# Substitutions in a nanobody against a cupin barrel protein

The target is a Cupin 2 conserved barrel domain protein from the Terrabacteria group.

Target sequence: MQVIRKGSAPVERGTTFTGETTLERYLAGGAEGISLSVVHFKDGSRTHWHEHPGEQILFILEGRGRVGTEDEEIEVGPGDVIYTGPGERHWHGAAPGASMTHISITRGGPPVWGEPPE

Starting nanobody (VHH): EVQLQESGGGLVQAGGSLRLSCAASGRISDDFVFGWFRQAPGKEREFVAEINLKYDSTYYADSVKGRFTISRDNAKNTVYLQMNSLKPEDTAVYYCAAAEIYSGFFSYWGQGTQVTVSS

Here is the predicted structure of the unmutated complex.
């Protein structure tokens, strides 16, 4: 059993985002384990398009978010859960002009990144 | 491996301009993001600007928007930070940083160059 305290991970700027987004990485499970990060999106920042080899769960902690696929864009808020299965190409982030914080839980190794969303 | 060397720092009067350069060597490709960060004495390092070489996109911290411009010269593997309308609060050590886009983090850092803005 491990207890990992809030704030014990360094806050680092991510490179696969359309604007200011910082991450705290609490678990780095690699291809065989579970990874967990807390992600802070500012001023409408979003991920690039991406997919995971395994599952991804997002849990919205605060602010106003949005998630997108090729077919739809959906606004999300605190308490909402987003599930993406293996190979589902998507993006997520803050709603326009807003900030958002979510937990990201992934399994199966690093994502495959694409281009910034429109 | 990527190595970064900053230059162009110095002392400048408030309202003045400086141009910082970051020379990159090693395995550089269009799959890179370059950034400028700064750290004032007693403060945490903060983001200033970035340029994504693959998508030709730039992003700036709110404190520098409209005053600073990040650009690149692919022929020389060099990234620039043009700093105009400098203020005393811009005084800091400026660091060039680089990342492979898909690594998720800035992994390569220069040694820094001092910028001092006198009032």

The site combines the target's loop from E12 to G19 with its H48 and its mostly strand segment from P111 to P116. Numbering is sequential along each chain and follows no antibody scheme. At the start, the binder's E50 forms a salt bridge with target R13, its G104 hydrogen-bonds to target T15, and its Y55 and Y102 lie against the C-terminal segment.

All structures and binding effects here are computed, and none has been measured.

## Trial 1: V33L

Binder V33, in CDR1, only grazes target T15, and leucine lengthens it by a carbon. Predicted affinity decreases, so the starting design stays. The variant cannot be placed reliably on the target, which leaves crowding near the loop as only a guess.

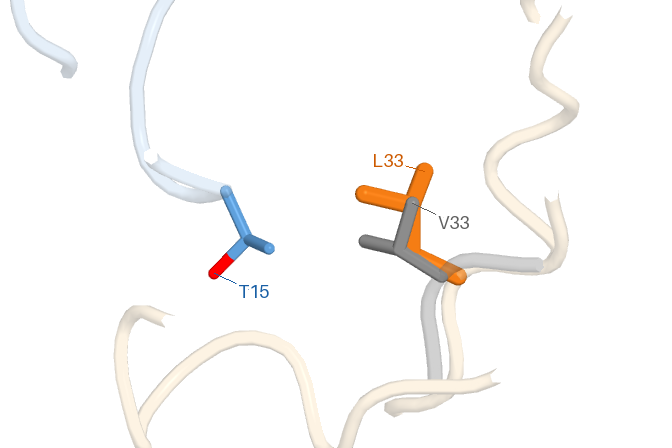
V33L beside target T15, with the old side chain gray, the new one orange and target residues blue. Each close-up shows one of several predicted models, with close polar atoms joined by dashes; the text follows the consensus of the predictions, so the two can differ.

## Trial 2: Y59V+I101F

In the binder's CDR2, Y59 rests against target T18 and G19 and hydrogen-bonds to the T18 backbone. In CDR3, I101 uses its own backbone to hydrogen-bond to target T15. With both substitutions, predicted affinity increases greatly, making this the best design so far.

V59 keeps only the contact with target G19, and binder A99 loses its packing with target T15. F101 retains the backbone bond and settles among target T15, T16, H48 and W113. A ring spanning both sides of the site is a plausible source of the gain, although this trial cannot separate the substitutions.

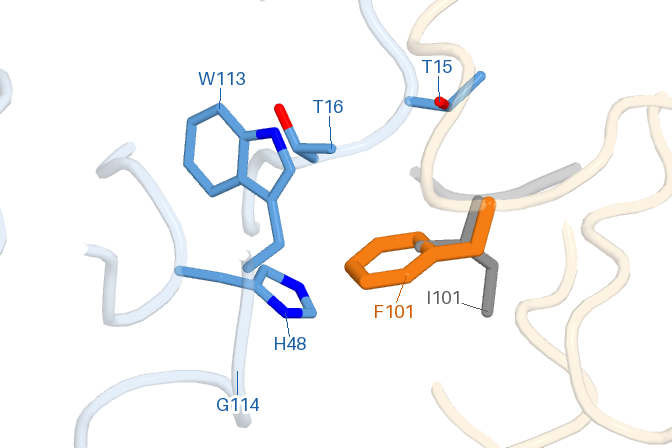
I101F with target T15, T16, H48, W113 and G114.

## Trial 3: F101G

Glycine removes the binder ring that meets target T15, T16, H48 and W113. Predicted affinity decreases, and F101 is kept. G101 merely brushes target T16, which suggests that this position needs a side chain to fill the space between loop and strand.

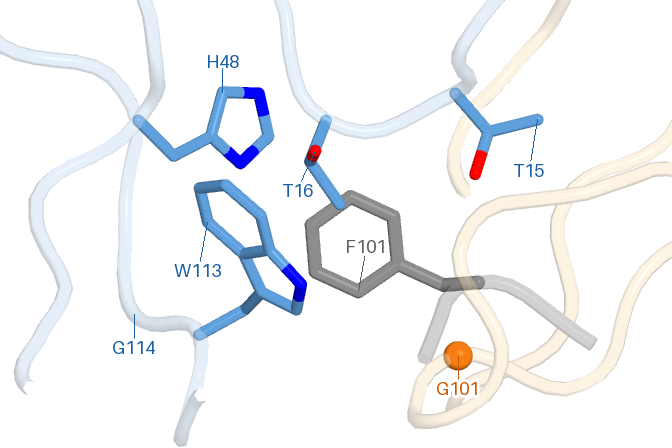
F101G with target T15, T16, H48, W113 and G114.

## Trial 4: F106E

Binder F106, in CDR3, lies against target T15 and here becomes an acid. The result is a large decrease in predicted affinity, so phenylalanine stays. No dependable bound arrangement emerges, but a carboxylate would probably be costly to bury where a nonpolar ring sat.

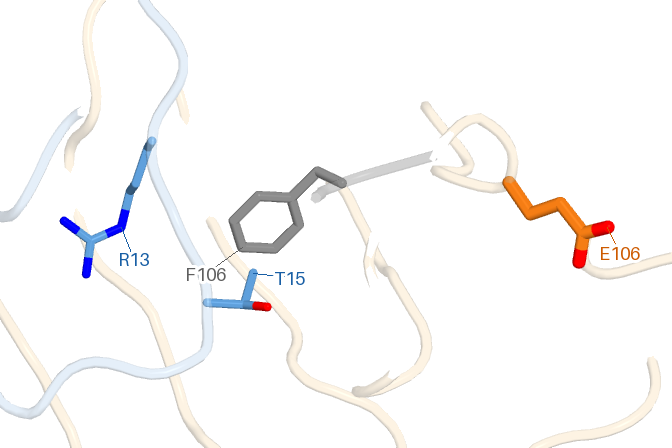
F106E laid onto the earlier design's pose, with target R13 and T15.

## Trial 5: N52K

In CDR2, binder N52 scarcely reaches target H48. With lysine in its place, predicted affinity increases, and K52 joins the best design so far.

The lysine runs alongside target H48 and hydrogen-bonds both to it and to the backbone of target F17. Its extra reach apparently ties these parts of the site together, outweighing binder Y55's loss of packing with target G114 and of a hydrogen bond to the target E115 backbone.

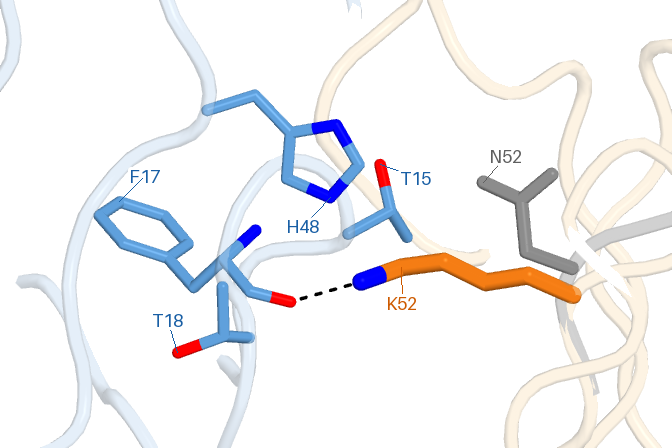
N52K with target T15, F17, T18 and H48.

## Trial 6: Y55F

Binder Y55, also in CDR2, contacts target H48, E115 and P116 and hydrogen-bonds to the target G114 backbone. Removing its hydroxyl leaves predicted affinity about the same, and tyrosine is retained. F55 loses the bond but preserves the packing, so the ring seems to be the useful part.

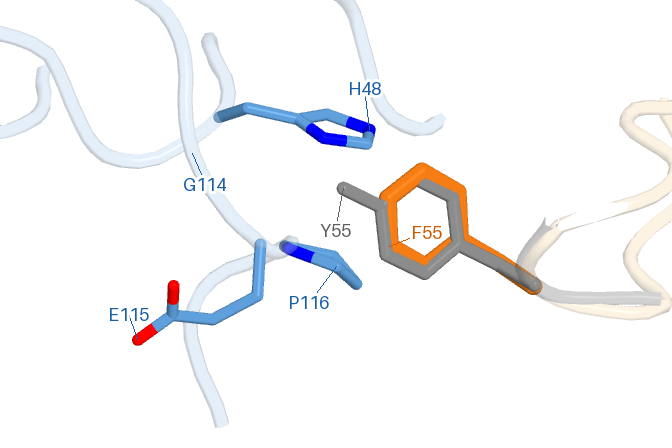
Y55F with target H48, G114, E115 and P116.

## Trial 7: V59Y

Binder V59, which touches target G19, reverts to tyrosine. Predicted affinity is essentially unchanged, so V59 carries forward.

Y59 contacts target G19 and E20. In the binder's framework, F47 loses contact with target E20, while D62 is no longer near the similarly charged target D43. The neutral reversion points to I101F as the main contributor in trial 2, with the caveat that K52 is now present.

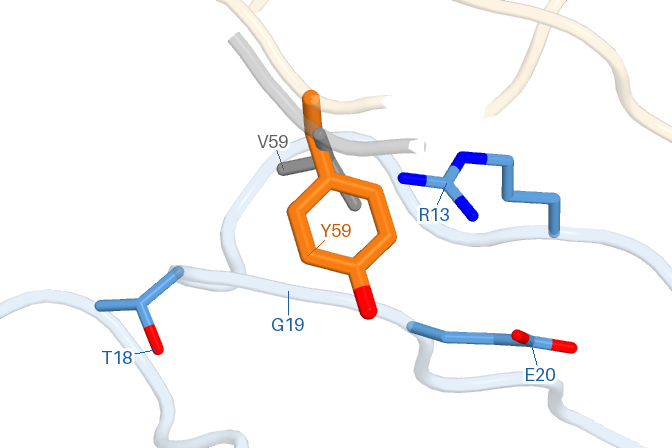
V59Y with target R13, T18, G19 and E20.

## Trial 8: Y102F

In CDR3, binder Y102 leans on target W113. Phenylalanine makes no appreciable difference to predicted affinity and is not adopted. Its ring meets the same tryptophan, implying that the hydroxyl adds little.

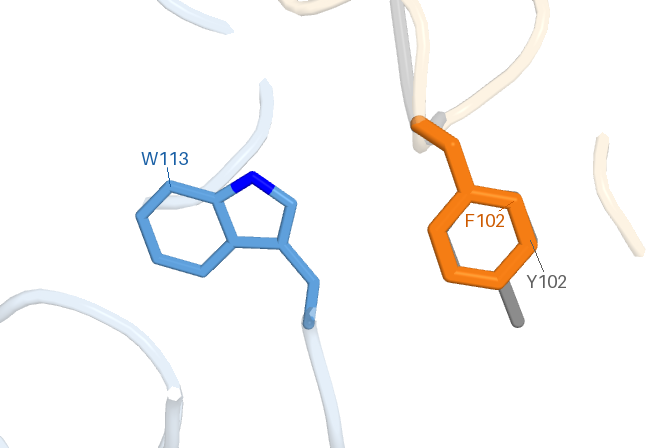
Y102F beside target W113.

## Trial 9: K52R

Arginine keeps the charge of binder K52, which links target H48 and the target F17 backbone. Predicted affinity decreases sharply, and lysine remains.

R52 hydrogen-bonds to the backbones of target T15 and F17, but it gives up target H48 and brings its positive charge near target R13. Binder F47 also loses contact with target E20. The broad guanidinium group probably fits less well than a compact amine, with repulsion adding to the cost.

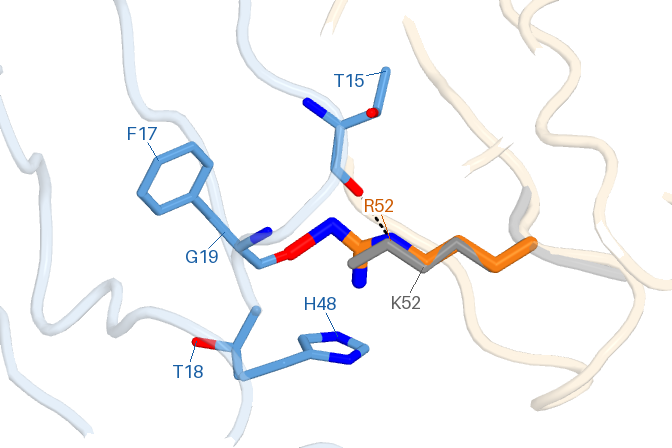
K52R with target T15, F17, T18, G19 and H48.

## Trial 10: Y55N+F105E

Two binder aromatics become polar. Y55 sits against target H48, E115 and P116 and bonds to the target G114 backbone, while F105, in CDR3, touches target E12, L23 and R25. Predicted affinity decreases greatly, and both substitutions are dropped.

The modelled complex is too uncertain to show new contacts. Lost ring packing or an acid near target E12 could be responsible, but neither substitution can be blamed alone.

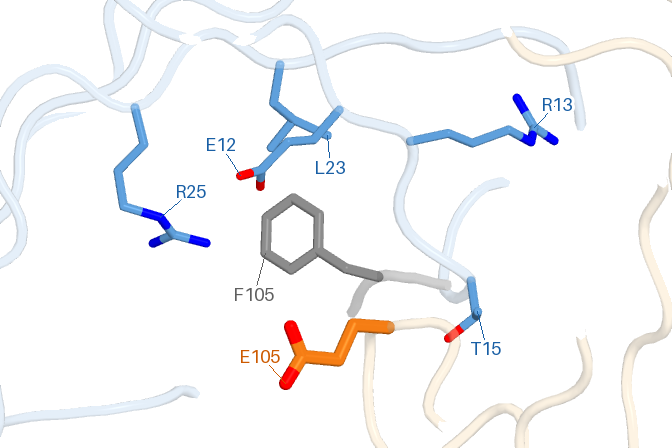
F105E with target E12, R13, T15, L23 and R25.

## Trial 11: Y102Q

Binder Y102 trades its ring, which lies against target W113, for a flexible amide. This increases predicted affinity and gives a new best design so far.

Q102 still contacts target W113 and adds a hydrogen bond to its backbone. Around target T15, binder V33 gains packing and K52 gains a bond to the backbone, while F101 loses its packing and hydrogen bond there. Since tyrosine and phenylalanine behave alike, the amide's bond to the strand is a likely advantage, though the shifts at the loop may contribute.

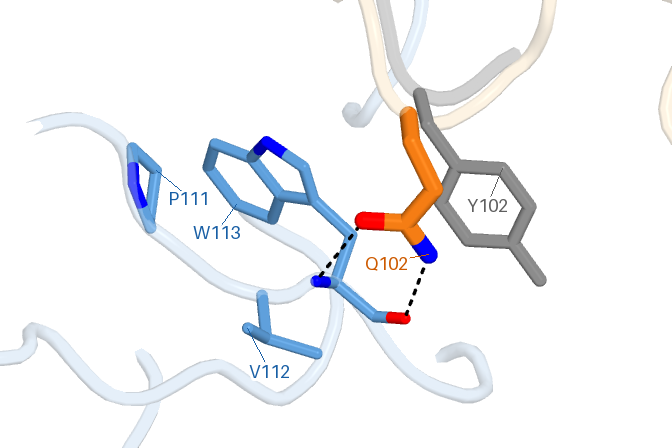
Y102Q with target P111, V112 and W113.

## Trial 12: F106L

Binder F106 now touches target R13 as well as T15. Predicted affinity holds about level with leucine, and F106 stays. L106 keeps the contact with target T15, while binder E50 gains packing against target R13 and T15. Taken with F106E, this suggests that nonpolar character matters more here than aromaticity.

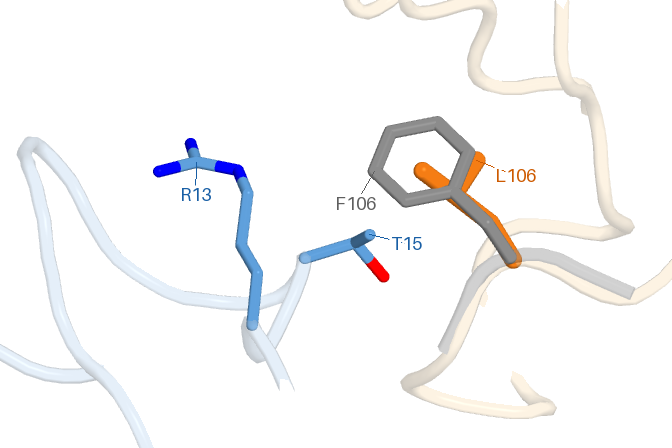
F106L with target R13 and T15.

## Trial 13: E50P

Proline replaces binder E50, the CDR2 acid paired with target R13. A steep decrease in predicted affinity follows, so glutamate is kept.

P50 hardly reaches the arginine. Binder K52 loses its bond to target T15, and binder F47 and D62 are no longer close to target E20. The missing salt bridge is a likely cause, although proline may also distort the binder's backbone.

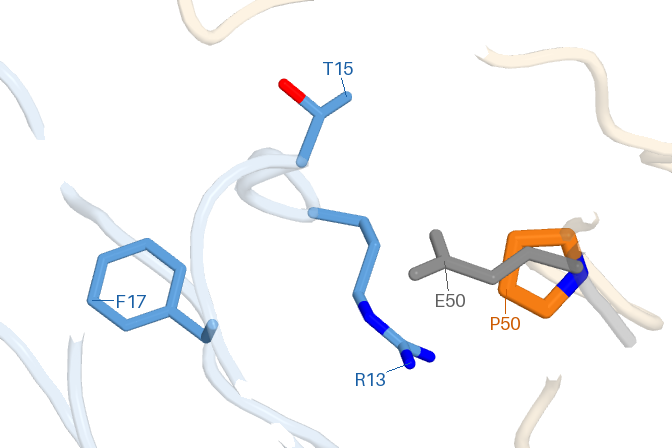
E50P with target R13, T15 and F17.

## Trial 14: E50D

Aspartate shortens the same binder acid opposite target R13. Predicted affinity shows little change, and E50 carries forward. The salt bridge survives, although binder K52 loses its hydrogen bonds to target T15 and H48 and sits near the positive charge of target R13. At position 50, charge appears to matter more than length. The contacts do not explain why the lysine's losses cost so little.

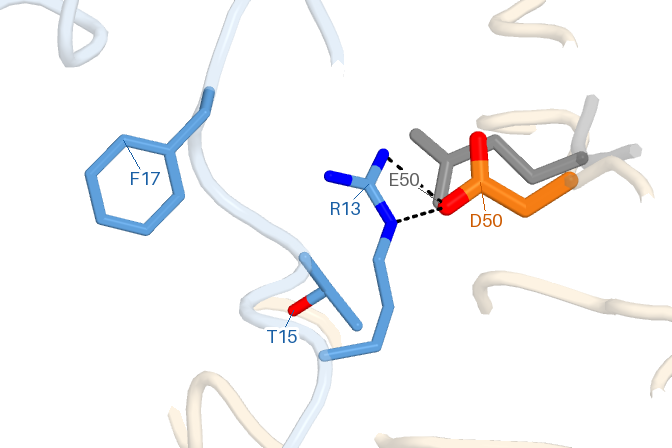
E50D with target R13, T15 and F17.

## Trial 15: Y55G

Glycine strips away the binder side chain that covers target H48, E115 and P116 and bonds to target G114. Predicted affinity decreases, leaving Y55 in place. G55 makes no lasting contact, and binder K52 loses its hydrogen bonds to target T15 and H48. Because phenylalanine is tolerated, the loss of ring packing is the likeliest explanation.

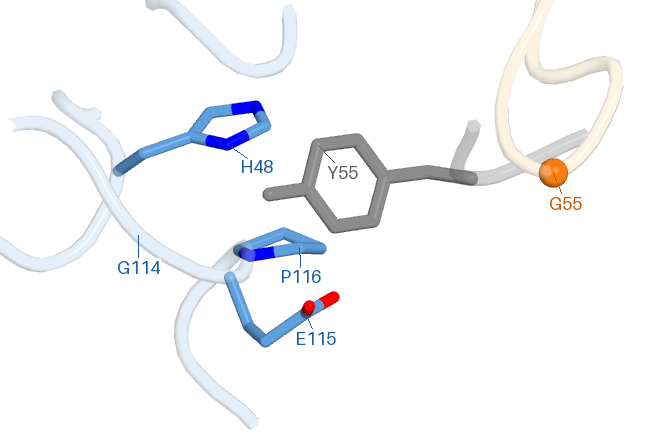
Y55G with target H48, G114, E115 and P116.

## Trial 16: V33F+A99P

Both binder positions face target T15, with V33 in firm contact and A99, in CDR3, only just reaching it. Together the substitutions decrease predicted affinity greatly, and neither is kept.

F33 and P99 both contact target T15, but binder F101 loses target T16, and binder F47 and D62 part from target E20. Added bulk may displace the loop, or proline may reshape CDR3, and the two effects cannot be separated.

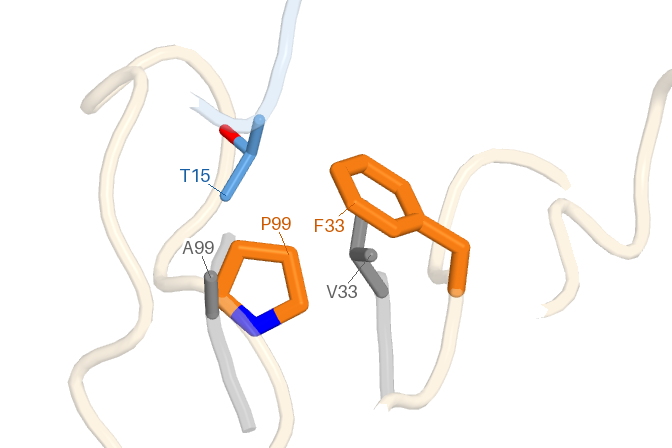
V33F+A99P around target T15.

## The design with N52K+Y59V+I101F+Y102Q

The best design overall comes from trial 11. Its predicted affinity is greatly increased over the start, and its interface is modelled with confidence.

Final sequence: EVQLQESGGGLVQAGGSLRLSCAASGRISDDFVFGWFRQAPGKEREFVAEIKLKYDSTVYADSVKGRFTISRDNAKNTVYLQMNSLKPEDTAVYYCAAAEFQSGFFSYWGQGTQVTVSS

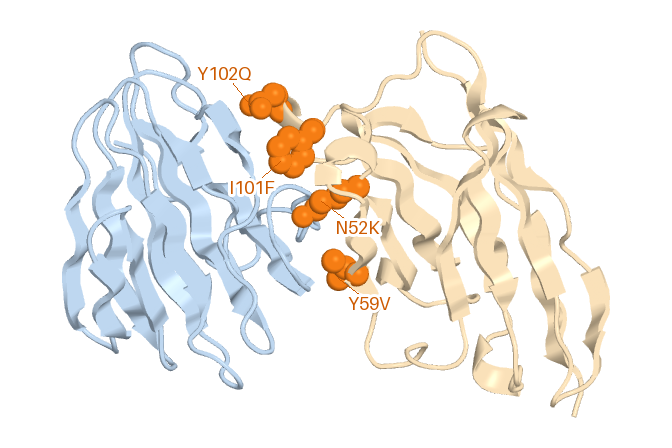
The whole final complex, with the target pale blue, the binder pale orange and the side chains that differ from the start as orange spheres.

## What this target wants from a binder

At the target's loop, the predictions favor an acid at binder position 50, either glutamate or aspartate, to pair with target R13. Target T15 is best met by a small valine at binder position 33 and a nonpolar phenylalanine or leucine at 106, with the backbone of G104 supplying hydrogen bonds.

Across the rest of the site, they favor binder K52 linking the loop backbone to target H48, F101 spanning target T16, H48 and W113, and Q102 bonding to the target W113 backbone. Binder position 55 does best with an aromatic ring, with or without a hydroxyl, while 59 accepts valine or tyrosine.

The predictions argue against glycine at binder positions 55 or 101, glutamate at 106, proline at 50, arginine at 52 and, probably, extra bulk at 33. Y55N+F105E and V33F+A99P are disfavored as pairs.